Client: The target is PhaR, the polyhydroxyalkanoate synthesis repressor from Paenibacillus: MAKKLTATDLNKLSKGINETRTYPILDGQFDVIINQHFKDTSINNIFTGLVEVVKGIEASELTELTFSRIAQQIGMTLMLREFTDLPIPNKNDFQTLIKVYENLLNTNIYVEVMNKLPEDQIRKVEKRFNDIKSTFDEIERKANETTTVPVEAEHNGDSE

The starting minibinder is: GKEERKALKAFIRKAIKKDAEELEDENPLSDDPEEKERLGEKYVPLLRALAEVMLDLYIEKEKEEEEAQ

A model of the two together, with the target as the first chain:
């Protein structure tokens, strides 16, 4: 028989989903705190961040050849912002996030922290974004169907 | 127009589907080959998924701006 959820029970459950670990970086000069559970609300924040970044991008700032690289850089920087205590500004403008990415890469912090993120949680985010992609694909497929009327199929159905 | 957006999306999606190692060669995650391979296996599927979603968002933005004209 299940019991009523108490404030104490909720606090215990909350502590489990907020588990963190501290890792040394740059030969022990600094510590980084990394969340061990990637919460759905944090994954939603990454998506919202992408929406805001895209809204702010000028067409003249992107070429077809650079989009893929920039999208990966922005996406990973938003990941680090949500799941670590790295000092990444809470701003979703393109230039700020790219500059942060460059600083983290050039100091080697990016690579050291990427080695520490829990792989099972990385797969959780991957699955979520693949699901989002599938939703976009389905919406696009349905929109294309409504602009195309299969006249011959309707005729054949009536000929009985 | 619509045909131009479809062509742009298909072209960029094709670039995203290429091996992430080819995309990372211009801005590599690491200079150490063993570390680069390990991080690639860990992150490439995620980075591809993120890039494709961002592309979908960008194409939708372009469509909305064109329709607001």

Where do they meet?

Consultant: The binder's second helix lies along a largely helical, nonpolar site that includes target F47, V54, M76, I122, F129 and F136. Its first helix reaches target E64, F67 and S68 and forms salt bridges with D137 and E140. All structures and binding outcomes here are computed estimates, not measurements.

Client: Binder N27, in the loop, has no steady target contact. Imagine a design that differs only by N27->D. How would its affinity compare?

Consultant: Predicted affinity is roughly unchanged. D27 rests against target L105, but that contact apparently adds little. The starting sequence remains the working design.

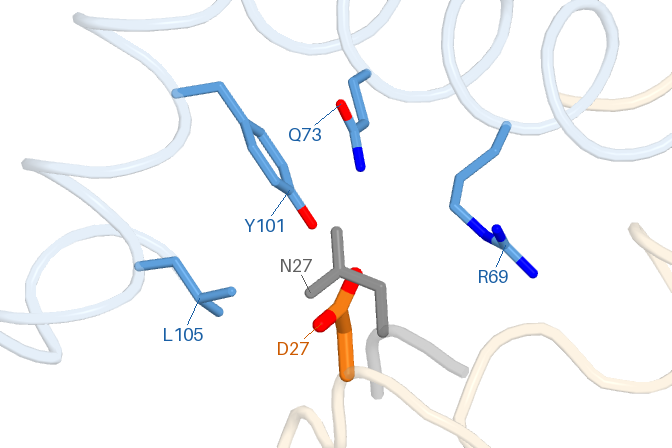
N27->D near target R69, Q73, Y101 and L105, with the old side chain gray, the new one orange and target residues blue. Dashes in these pictures mark polar contacts in a single prediction; the description keeps to bonds found in a majority of the models.

Client: In the binder's first helix, I12 sits against target E64 and F67. What is the expected outcome of I12->K?

Consultant: Probably unchanged binding, so I12 stays. Lysine meets the same two residues, and its long carbon chain may stand in for isoleucine.

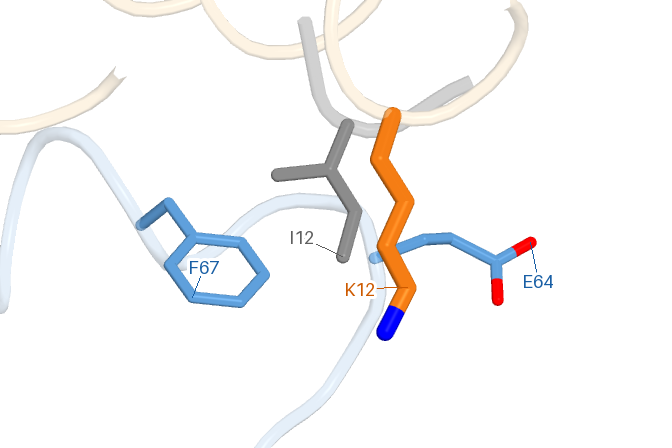
I12->K beside target E64 and F67.

Client: L55, in the binder's second helix, touches target F67. Does L55->F make the binder less effective?

Consultant: No, it is predicted to be equally effective, and L55 stays. The new ring also meets target F67, suggesting that either hydrophobic side chain serves.

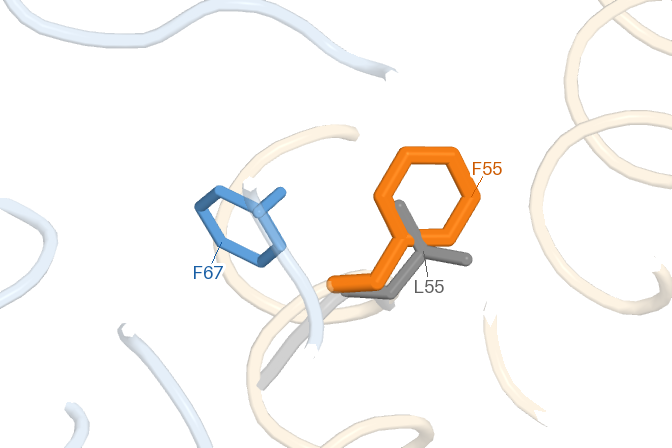
L55->F beside target F67.

Client: Binder L8, in the first helix, leans on target E64. Does the L8->N design hold on more tightly?

Consultant: Seemingly not; its modelled grip stays similar, and the substitution is set aside. Asparagine makes no steady target contact, so the leucine's packing looks dispensable.

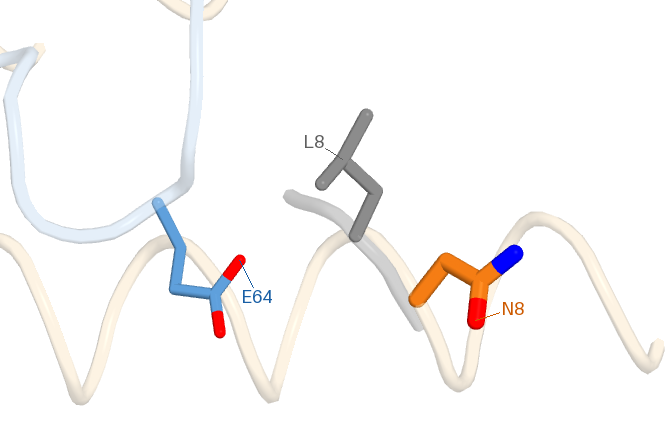
L8->N near target E64.

Client: Binder A51, in the second helix, just grazes target F67, S68, A71 and Q72. Tell me whether A51->G affects binding.

Consultant: It doesn't appear to in the predictions, so A51 stays. Glycine brushes only target A71, and the missing methyl group probably contributes little.

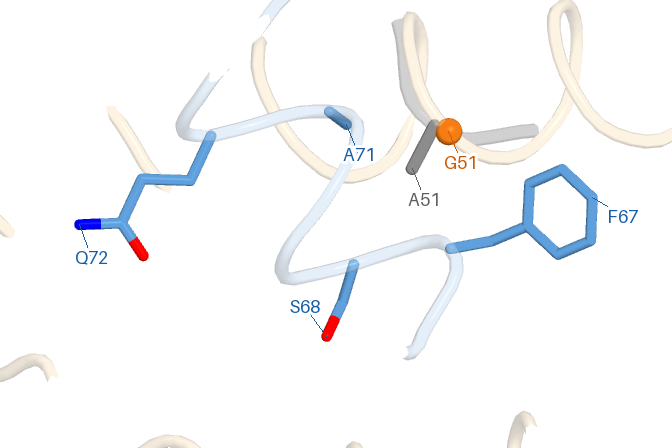
A51->G among target F67, S68, A71 and Q72.

Client: Binder L46, in the same helix, nestles among target M79, I122, V125 and E126. Would L46->N hurt the grip?

Consultant: Yes, predicted binding is far weaker, and L46 stays. This design has no reliable modelled pose, so its contacts are unknown. A polar amide likely pays to shed water in this mostly oily pocket without replacing leucine's packing.

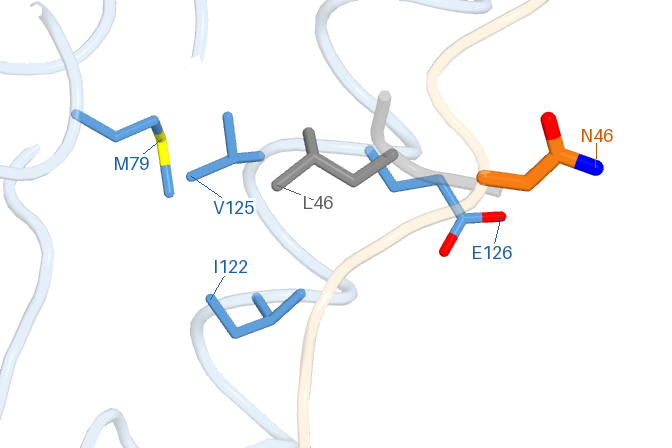
L46->N laid onto the earlier design's pose, with target M79, I122, V125 and E126.

Client: Binder E35, early in the second helix, hydrogen-bonds to target N115. How would affinity compare with only E35->N changed?

Consultant: Computed affinity is comparable, so E35 stays. N35 only skims target V111 and N115, while binder R38 picks up a hydrogen bond to N115, which may compensate.

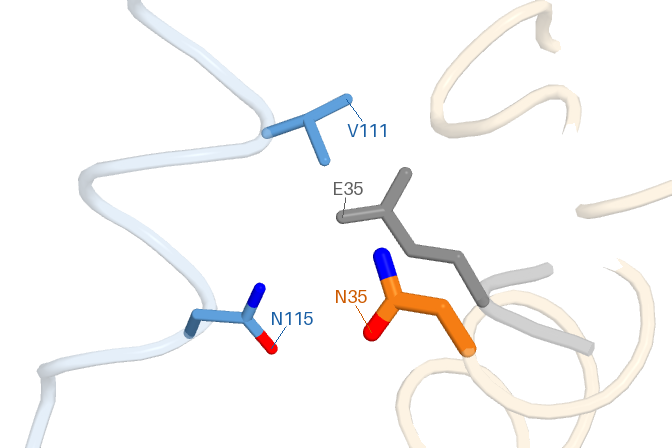
E35->N near target V111 and N115.

Client: Binder A15, in the first helix, makes no lasting target contact. What should I expect from A15->E?

Consultant: Binding is predicted to improve, and E15 enters the working design. It only brushes target S68, while binder L29 and L39 lose contact with target M114 and binder E35 loses its hydrogen bond. These contacts don't explain the gain.

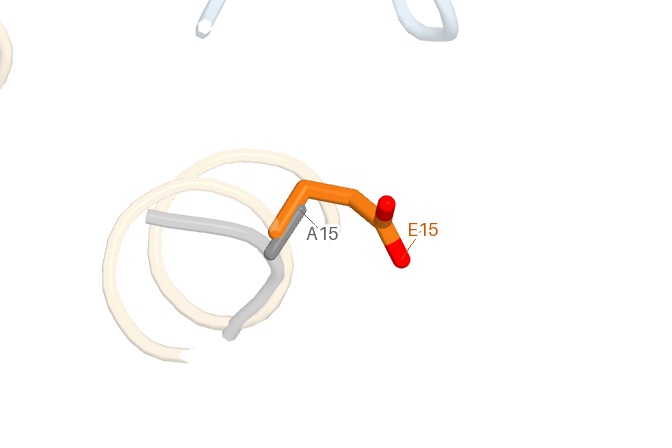
A15->E, with no target residue close enough to be drawn.

Client: In this working design, binder loop residue L29 has a backbone hydrogen bond to target N115. Does L29->I make the binder less effective?

Consultant: Yes, less effective by prediction, so L29 stays. Isoleucine meets target V111 instead, and binder L8, F11 and I12 come off target E64. Branching close to the backbone may reshape the loop and shift the binder.

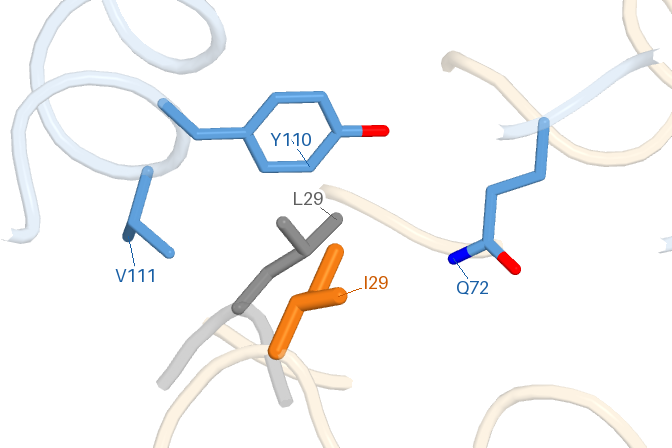
L29->I with target Q72, Y110 and V111, the old binder laid onto the new pose.

Client: Binder L50, midway along the second helix, lies against target G75 and F129. Does L50->Y give a tighter hold?

Consultant: Seemingly not; the modelled grip loosens, and leucine is kept. Tyrosine retains both partners and adds target I46 and V125, but binder L8 and F11 lose contacts. Its bulk and hydroxyl may suit this nonpolar space poorly, even though it touches more.

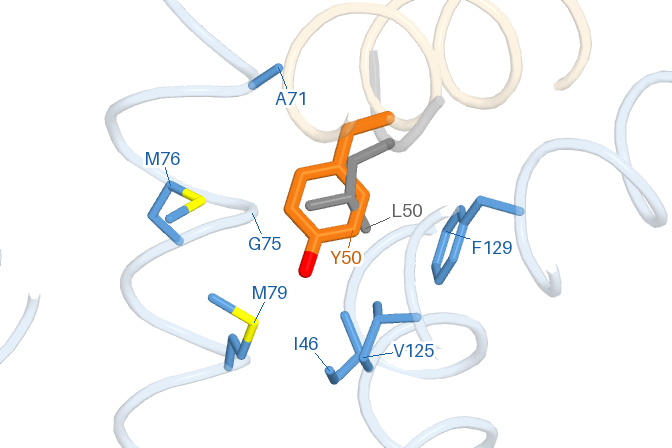
Binder L50->Y among target I46, A71, G75, M76, M79, V125 and F129.

Client: Binder V44, also in the second helix, has no regular partner on the target. Does V44->I affect binding?

Consultant: It seems to: predicted binding weakens, so V44 stays. Isoleucine has no steady partner either, and the contacts leave the result unexplained.

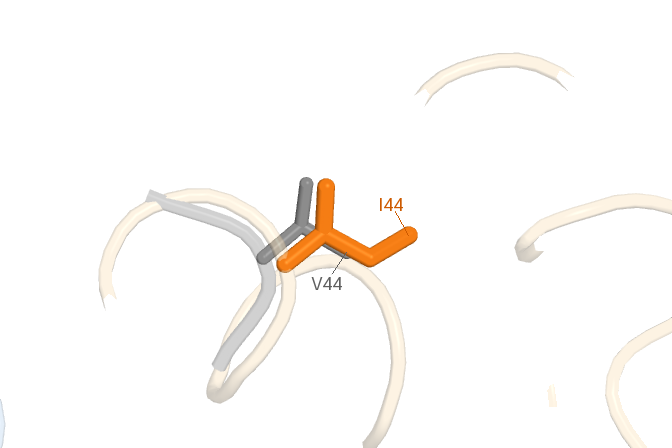
V44->I, with no target residue near enough to be drawn.

Client: Binder L47, in that helix, rests on target Q72 and M76. Would L47->F hurt the grip?

Consultant: Yes, it is expected to weaken binding and is not kept. The ring keeps both partners and reaches target M114, while first-helix contacts with target E64 and L65 are lost. A broad, rigid ring may change how the binder seats.

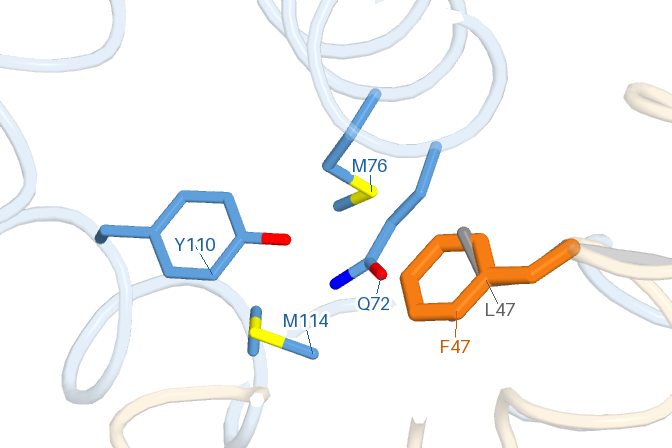
Binder L47->F near target Q72, M76, Y110 and M114.

Client: Binder A51 now lightly touches target F67, A71 and Q72. Imagine the working design with only A51->W. How would its affinity compare?

Consultant: Predicted affinity is far lower, so alanine stays. Tryptophan presses on target S68 and A71, and the first helix loses contacts with target E64 and L65. Since glycine is tolerated, the likely problem is too much bulk in a narrow gap.

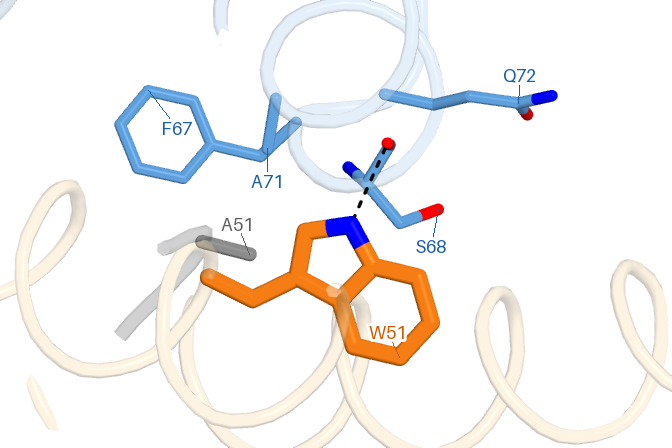
A51->W among target F67, S68, A71 and Q72.

Client: Binder L57, late in the second helix, sits among target F47, L50, V51, V54 and F136. What is the expected outcome of L57->H?

Consultant: Probably diminished binding, and L57 stays. Histidine keeps target F47, V51 and F136 but loses L50 and V54. A flat, polar ring likely fills this hydrophobic pocket less well.

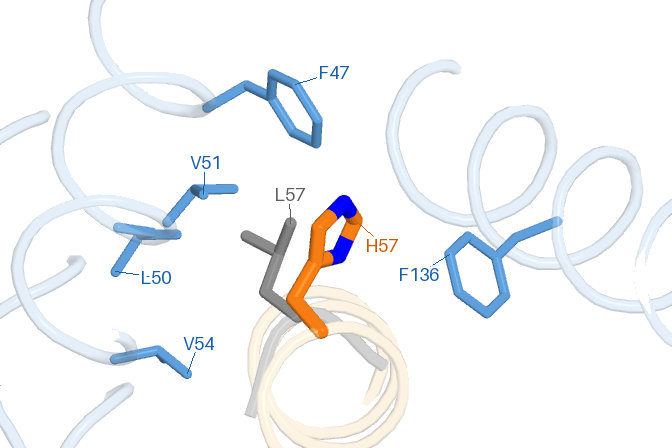
L57->H among target F47, L50, V51, V54 and F136.

Client: Binder E41, in the second helix, only just reaches target R123. Does E41->Y make the binder less effective?

Consultant: Yes, it is predicted to be less effective, so E41 stays. Y41 makes a backbone hydrogen bond to target R123, but binder L8 and F11 lose their packing. Removing a negative charge near that arginine may be part of the cost.

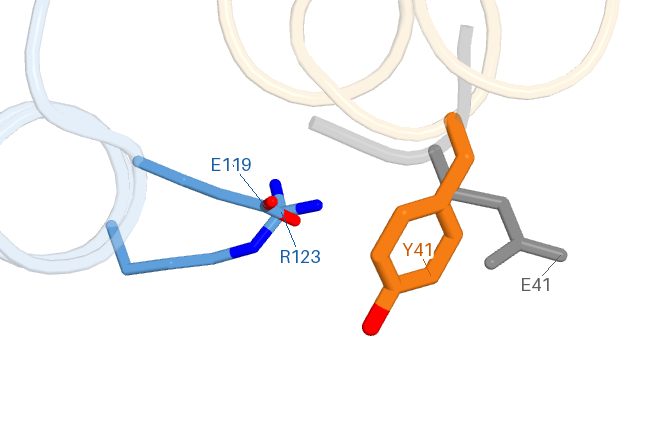
E41->Y near target E119 and R123.

Client: Back at binder L47, which lies against target Q72 and M76, does L47->R hold the target more tightly?

Consultant: Seemingly yes; the modelled grip tightens, and R47 joins the working design. Arginine keeps both contacts and adds a hydrogen bond to target Q72. Binder I16 gains backbone hydrogen bonds to target S68 and Q72, and binder K9 a salt bridge to target D137. Unlike phenylalanine, arginine has a flexible stem and a polar tip, which probably suit neighboring methionine and glutamine.

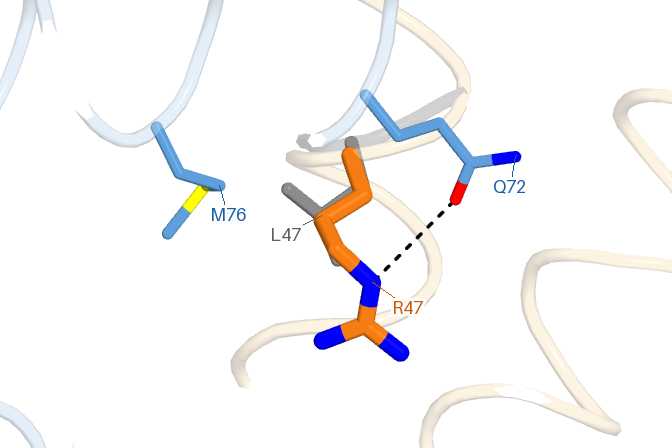
Binder L47->R beside target Q72 and M76.

Client: Which design comes out best overall?

Consultant: The one carrying A15->E and L47->R, with a confidently modelled interface and far better predicted binding than the start: GKEERKALKAFIRKEIKKDAEELEDENPLSDDPEEKERLGEKYVPLRRALAEVMLDLYIEKEKEEEEAQ

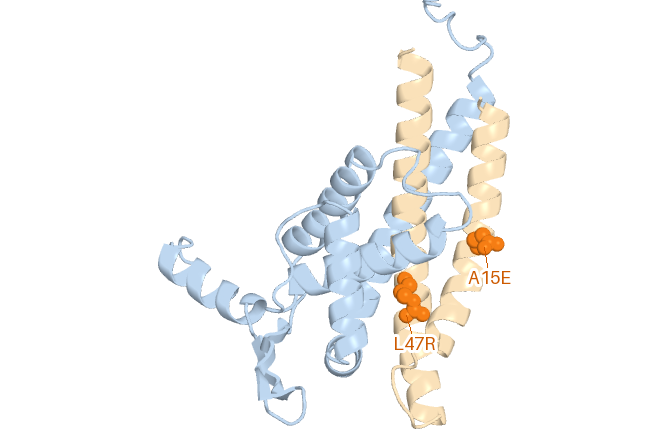
The whole final complex, with the target pale blue, the binder pale orange and the side chains from A15->E and L47->R as orange spheres.

Client: What does this target want from a binder?

Consultant: The predictions favor a hydrophobic face on the second helix, with leucine at binder positions 46, 50 and 57. Binder Y43, V53 and M54 extend that face, though no substitution tests them. They also favor arginine at 47, to both pack and hydrogen-bond, a small residue at 51, and glutamate at 15, for unclear reasons.

Around that core, the model pairs binder K9 and R13 with target D137, and binder D19, E22 and E26 with target R69. Binder positions 8, 12, 27, 35 and 55 each tolerate the one alternative tried.

The predictions favor keeping binder L29, E41 and V44, despite their sparse or absent contacts. They argue against polar replacements at 46 and 57 and aromatic bulk at 47, 50 and 51, most strongly against asparagine at 46 and tryptophan at 51.